An antibody Fv against a Sphingomonas LytR C-terminal domain

A protein surface made largely of loops and charged side chains is awkward to bind. Each charge a binder covers gives up some of its water and needs a partner in return, and arginines lying beside glutamates make opposite demands. That is the problem at this site on the LytR C-terminal domain-containing protein from Sphingomonas sp. HDW15A. All structures and outcomes here come from a structural model, so they are plausible predictions that no measurement has verified.

Target: MTREADSTIHAPLRILNAARVQGIAARTRNLLAAKGIGQADIGNAPARREKSELHYSKLDAERARALARKLPFKVMLVERSGPLTLLVGRNAAP

Starting Fv: VH: EVQLVQSGAEVKKPGDSLKISCKGSGYTFTNYAIGWVRQKPGKGLEWMGIINPGNSKTRYSPSSLGQVSISVDKSISTAYLQWSSLKASDTAMYYCARDDDEVDEIQYDTGYAYWGQGTLVTVSS VL: QSVLTQPPSVSAAPGQKVTISCSGSNSNIGALVVSWYQQLPETAPKLLIYENNKRPSGIPDRFSGSKSGTSATLGITGLQTGDEADYYCGTADDSLEALVFGTGTKVTVL

The prefixes H: and L: mark the antibody's heavy and light chains, and target residues have no prefix. Numbering runs sequentially along each chain and follows no antibody scheme. Each candidate is made from, and compared with, the working design, meaning the best so far.

1. H:Q107G and H:D109N, both in CDR-H3, rank worse than the starting Fv. One substitution removes a side chain and the other a negative charge. Neither this candidate nor its parent can be placed reliably on the target, so there are no contacts to explain the difference.

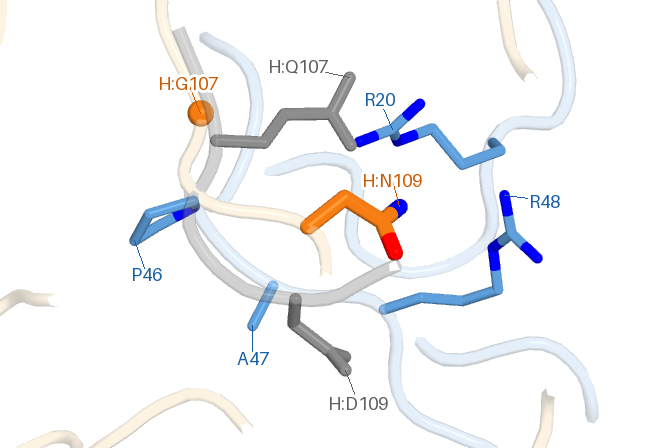
H:D109N and H:Q107G with target R20, P46, A47 and R48; in the close-ups, old side chains are gray, new ones orange and target residues blue. Each close-up shows one of several predicted models, with close polar atoms joined by dashes; the discussion ignores those that don't recur across predictions.

2. With H:I106L in CDR-H3 and L:V33R in CDR-L1, the predicted effect is negative. The first shifts a branch point, while the second replaces a small hydrophobe with a long cation. The binding geometry remains uncertain, leaving the cause open, and the starting Fv stays.

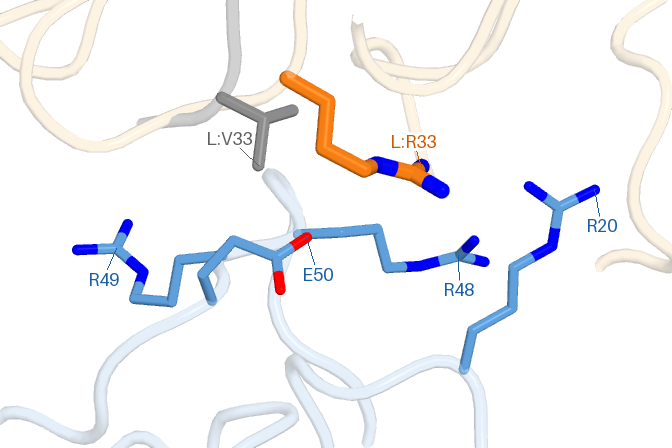
L:V33R with target R20, R48, R49 and E50.

3. H:Q107P in CDR-H3 and L:A31R in CDR-L1 together rank far better, and both enter the working design. A well-defined complex now appears. L:R31 forms a salt bridge with E53 and lies against M76, despite the nearby positive charge of R49. H:P107 only grazes P46, though proline may help by restricting its loop. Either substitution could account for the gain.

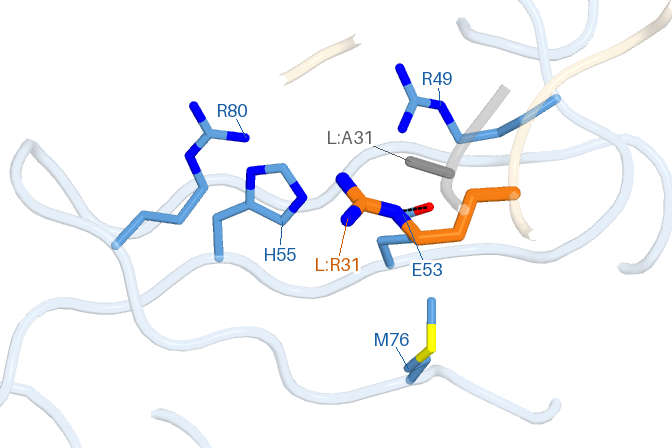
L:A31R with target R49, E53, M76 and R80.

4. The candidate carrying H:P107F and H:G111N in CDR-H3 is predicted to bind more weakly. The phenylalanine rests against R20 and P46, and H:N111 brushes R48 where glycine had no lasting contact. Elsewhere, H:D109 trades its R20 salt bridge for a backbone hydrogen bond, H:D101 stops packing against R20, and the H:T110 backbone releases R48. These losses may outweigh the added packing, which includes L:L32 against A47.

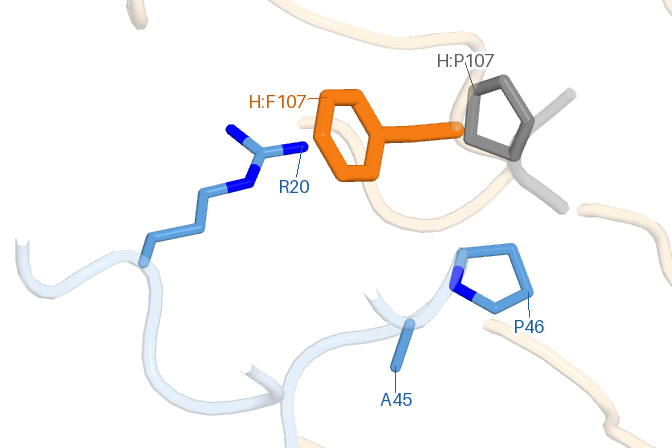
H:P107F with target R20, A45 and P46.

5. Combining H:D109F, L:L32Y and L:V33Q is expected to hurt badly. In the working design, H:D109 pairs with R20 and R48, touches A47 and hydrogen-bonds to the R48 backbone, while L:L32 and L:V33 lie against R49 and R48 respectively. The candidate has no dependable placement. Losing a carboxylate between arginines is a plausible cause, although the light-chain changes may contribute.

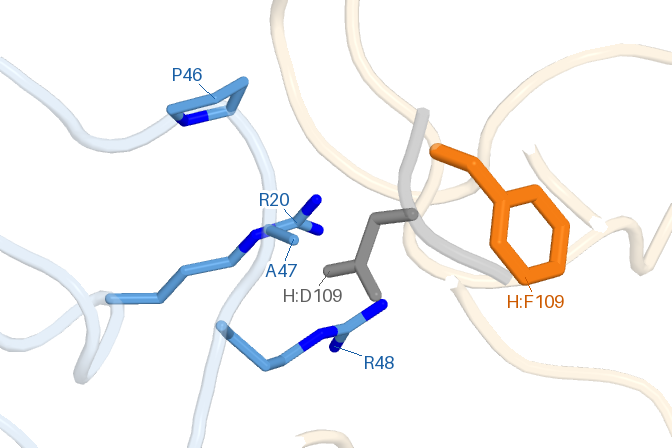
H:D109F laid onto the earlier design's pose, with target R20, P46, A47 and R48.

6. H:Y108F with L:R31G is far inferior by the score, and the model no longer settles on a complex. Glycine cannot supply the arginine's salt bridge to E53 or its contact with M76. H:Y108 packs against P46 and A47 and shares a main-chain hydrogen bond with P46. Phenylalanine could in principle do the same, so suspicion falls more on the glycine.

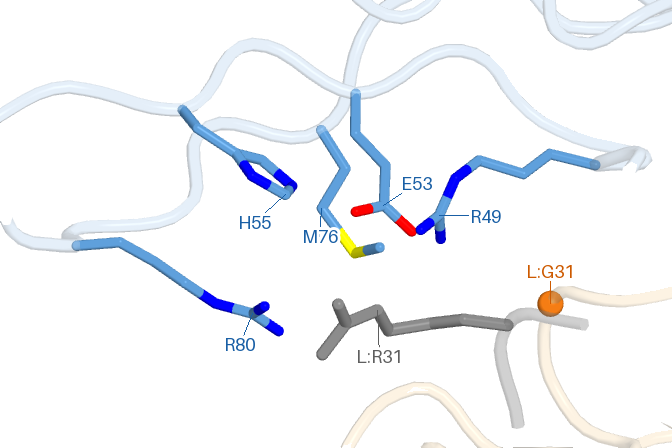
L:R31G with target R49, E53, M76 and R80.

7. H:E105K and H:T110I in CDR-H3, with L:D94E in CDR-L3, rank far worse. Beforehand, H:E105 leans on N44, the H:T110 backbone hydrogen-bonds to R48, and L:D94 pairs with R49 while sitting near the like-charged E53. Afterwards the geometry is unreliable. Reversing a charge to positive near an arginine-rich surface may be costly, but that change is not isolated.

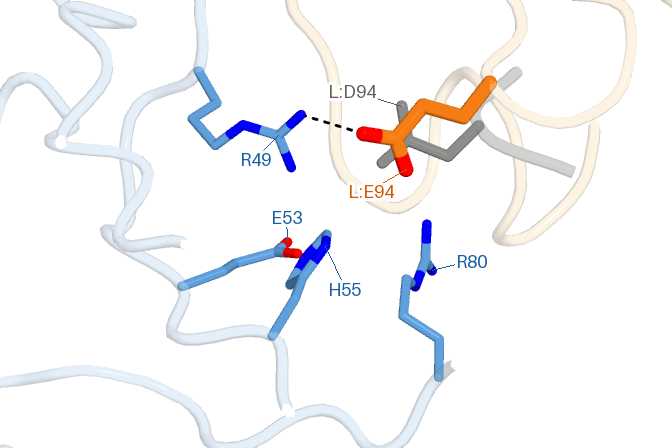
L:D94E with target R49, E53, H55 and R80.

8. For H:E105Y, L:N52Y in CDR-L2 and L:D94Y, the predicted effect is strongly negative. Tyrosines replace the residues that touch N44, hydrogen-bond to E50 and pair with R49, and no convincing complex remains. Added bulk, lost negative charge or both could be responsible.

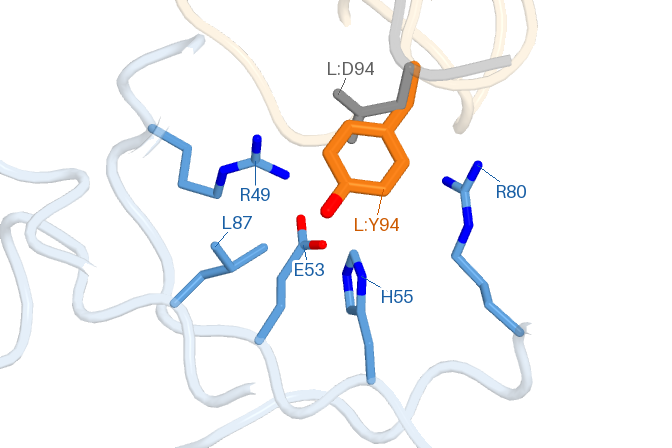
L:D94Y laid onto the earlier design's pose, with target R49, E53, H55 and R80.

9. H:D99S and H:E105D in CDR-H3, with L:N52S, leave the ranking about the same and are not kept. The shorter side chains give up the H:D99 salt bridges to R20 and R48, the contact with N44 and the hydrogen bond to E50. R48 also loses its bond to the H:T110 backbone and its packing with L:V33. Apparently these contacts are dispensable in this setting.

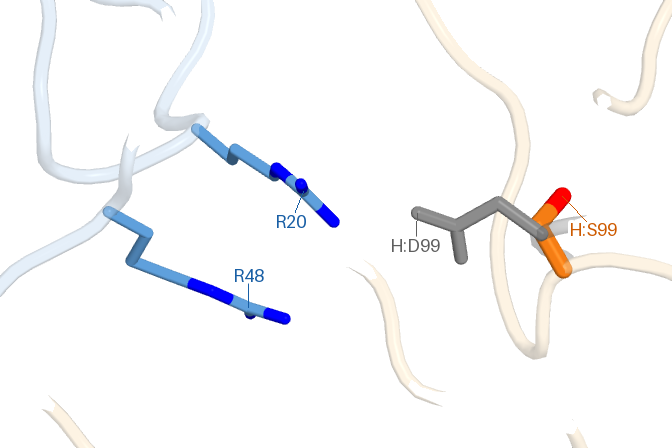
H:D99S with target R20 and R48.

10. With L:L32D and L:V33E, the Fv is predicted to bind much more weakly. Acids might seem natural partners for R49 and R48, but the original leucine and valine meet those arginines through nonpolar packing, and the candidate finds no clear position. Carboxylates here may be costly to desolvate, or may be repelled by E50.

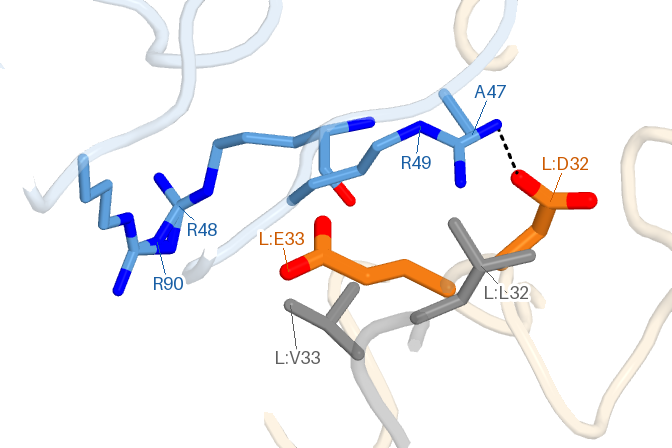
L:L32D and L:V33E with target A47, R48, R49 and R90.

11. H:Y108W and H:T110Q give a candidate that is inferior by the score. Tryptophan preserves the main-chain bond and packing with P46 but loses A47. H:Q110 only skims R48, without the earlier backbone hydrogen bond. Since candidate 9 sheds that bond at no evident cost, its loss is probably not the whole explanation.

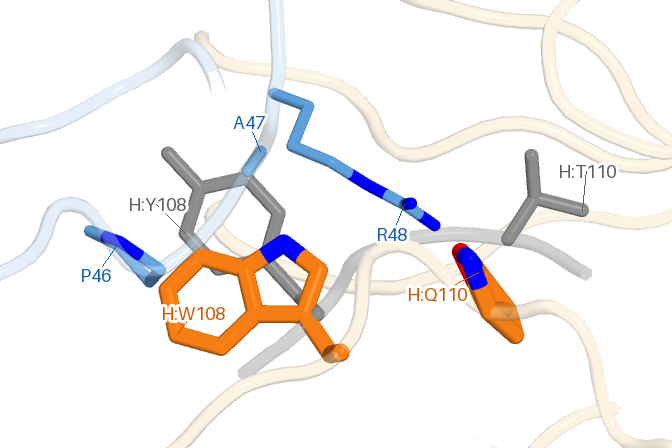
H:Y108W and H:T110Q with target P46, A47 and R48.

12. Pairing H:D99E with L:L32D ranks far worse, and the complex becomes ill-defined. The first lengthens an acid paired with R20 and R48, and the second removes the leucine lying against R49. L:L32D is shared with candidate 10, which makes it the likelier culprit, though the longer acid may also fit poorly.

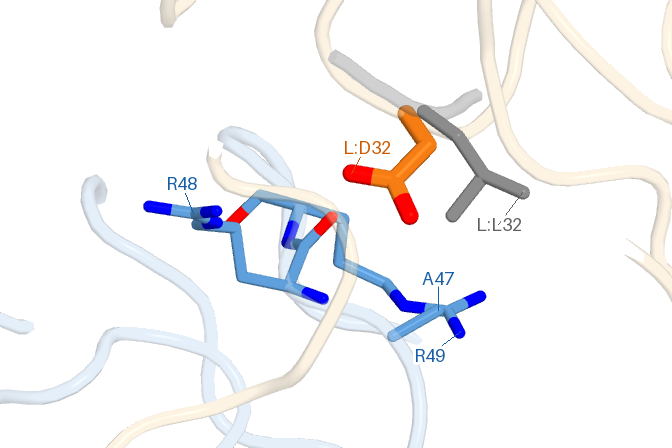
L:L32D laid onto the earlier design's pose, with target A47, R48 and R49.

13. H:T110D, H:G111N and L:N52T are together expected to help, and all are carried forward. H:D110 keeps the backbone hydrogen bond to R48, H:N111 makes slight contact with that arginine, and L:T52 preserves the bond to E50. The new interactions lie elsewhere: L:V33 packs against E50, and the L:E51 backbone hydrogen-bonds to R90. Extra negative charge near R48 and a closer seating of the light chain are both plausible reasons.

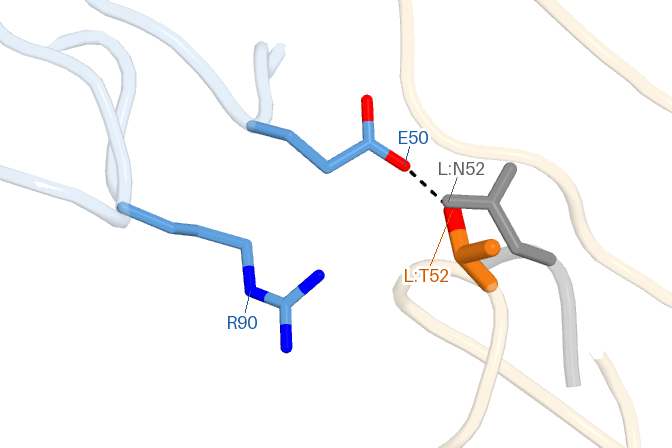
L:N52T with target E50 and R90.

14. The predicted effect of L:V33I with L:E51S is roughly neutral, so the working design stands. Isoleucine keeps valine's main-chain bond with R48 and its packing along R48, R49 and E50, and also reaches R20. Serine retains the backbone bond to R90 but forfeits glutamate's salt bridges and packing with R48 and R90. Among other shifts, H:E105 leaves N44 to pair with R14, H:P107 settles against P46, and L:R31 leaves M76. The gains and losses may cancel.

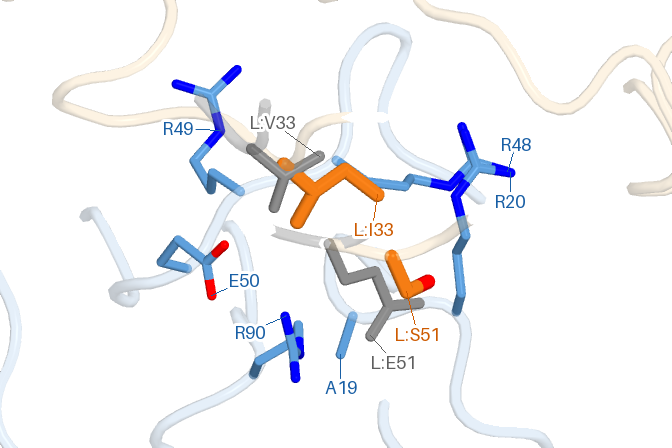
L:V33I and L:E51S with target R20, R48, R49, E50 and R90.

15. H:N52L in CDR-H2 with H:P107F is superior by the score and becomes the working design. Phenylalanine packs against P46, where proline only grazed P46 and R20, although H:D104 loses a hydrogen bond to N44. Neither residue at H:52 has a persistent target contact. H:P107F also appears in the lower-ranked candidate 4, so either its value depends on the surrounding sequence or H:N52L helps indirectly.

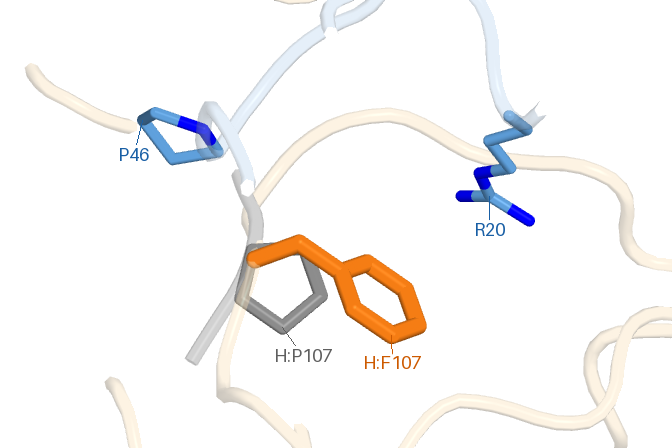
H:P107F with target R20 and P46.

16. With H:A33L in CDR-H1 and L:D94E, the Fv is predicted to bind more tightly, and both substitutions are kept. L:E94 maintains the salt bridge to R49, while H:33 has no stable target contact before or after. H:F107 now also lies against N44 and A45, suggesting an indirect adjustment of CDR-H3. That L:D94E is accommodated here points toward the heavy-chain changes as the trouble in candidate 7.

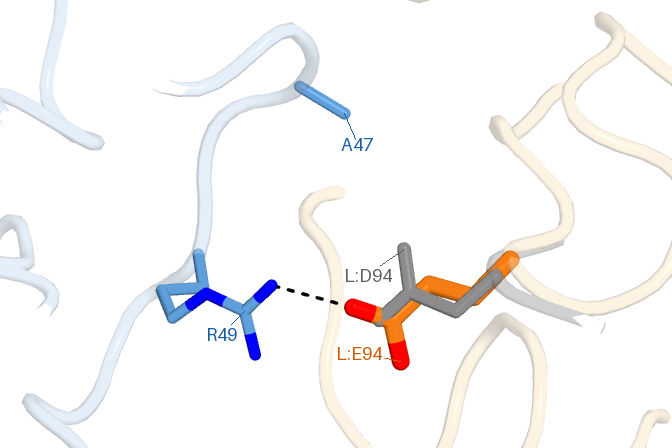
L:D94E with target A47 and R49.

17. L:V33E and L:E94T are expected to hurt severely, and the model loses any reliable placement. Threonine cannot form the salt bridge to R49, and glutamate puts a charge where valine fits against R48, R49 and E50. The result echoes candidate 10, though neither candidate tests L:V33E alone.

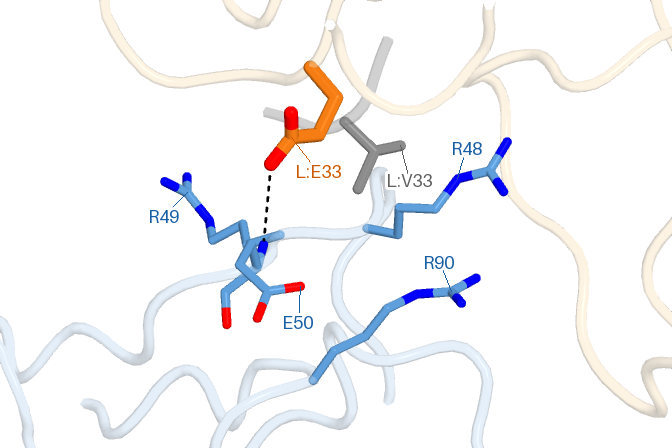
L:V33E with target R48, R49, E50 and R90.

The best design overall is candidate 16, which ranks far better than the start and has a confidently predicted interface. It carries H:A33L, H:N52L, H:Q107F (by way of proline), H:T110D, H:G111N, L:A31R, L:N52T and L:D94E.

Final Fv: VH: EVQLVQSGAEVKKPGDSLKISCKGSGYTFTNYLIGWVRQKPGKGLEWMGIILPGNSKTRYSPSSLGQVSISVDKSISTAYLQWSSLKASDTAMYYCARDDDEVDEIFYDDNYAYWGQGTLVTVSS VL: QSVLTQPPSVSAAPGQKVTISCSGSNSNIGRLVVSWYQQLPETAPKLLIYETNKRPSGIPDRFSGSKSGTSATLGITGLQTGDEADYYCGTADESLEALVFGTGTKVTVL

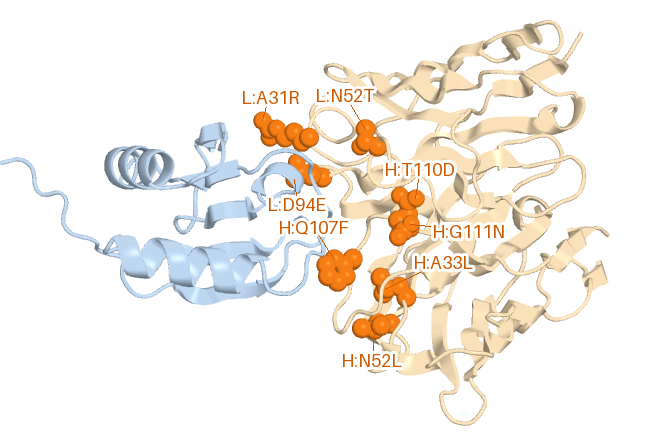
The whole final complex, with the target pale blue, the binder pale orange and side chains that differ from the start as orange spheres.

The predictions favor a binder that follows the target loop from N44 to E50 and supplies acids to the arginines in and around it. In CDR-H3, H:D109 bridges R20 and R48, supported at R20 by H:D101 and the apparently more dispensable H:D99. Aromatic side chains at H:107 and H:108 cover the stretch from N44 to A47, and the backbones of H:Y108 and H:D110 add hydrogen bonds.

On the light chain, they favor arginine at L:31 facing E53, aliphatic residues at L:32 and L:33 against A47 to E50, and an acid at L:94 for R49. A small polar residue at L:52 suits E50, which also pairs with framework L:K67. L:E51 pairs with R48 and R90, though it seems replaceable.

The changes to avoid, judging from substitutions made in combination, are charges at L:32 or L:33, removal of the charge at H:109, L:31 or L:94, and tyrosines in place of the polar contacts. Even on this arginine-rich site, the model prefers to keep nonpolar side chains where the binder lies along the loop, and acids where they can meet a guanidinium group.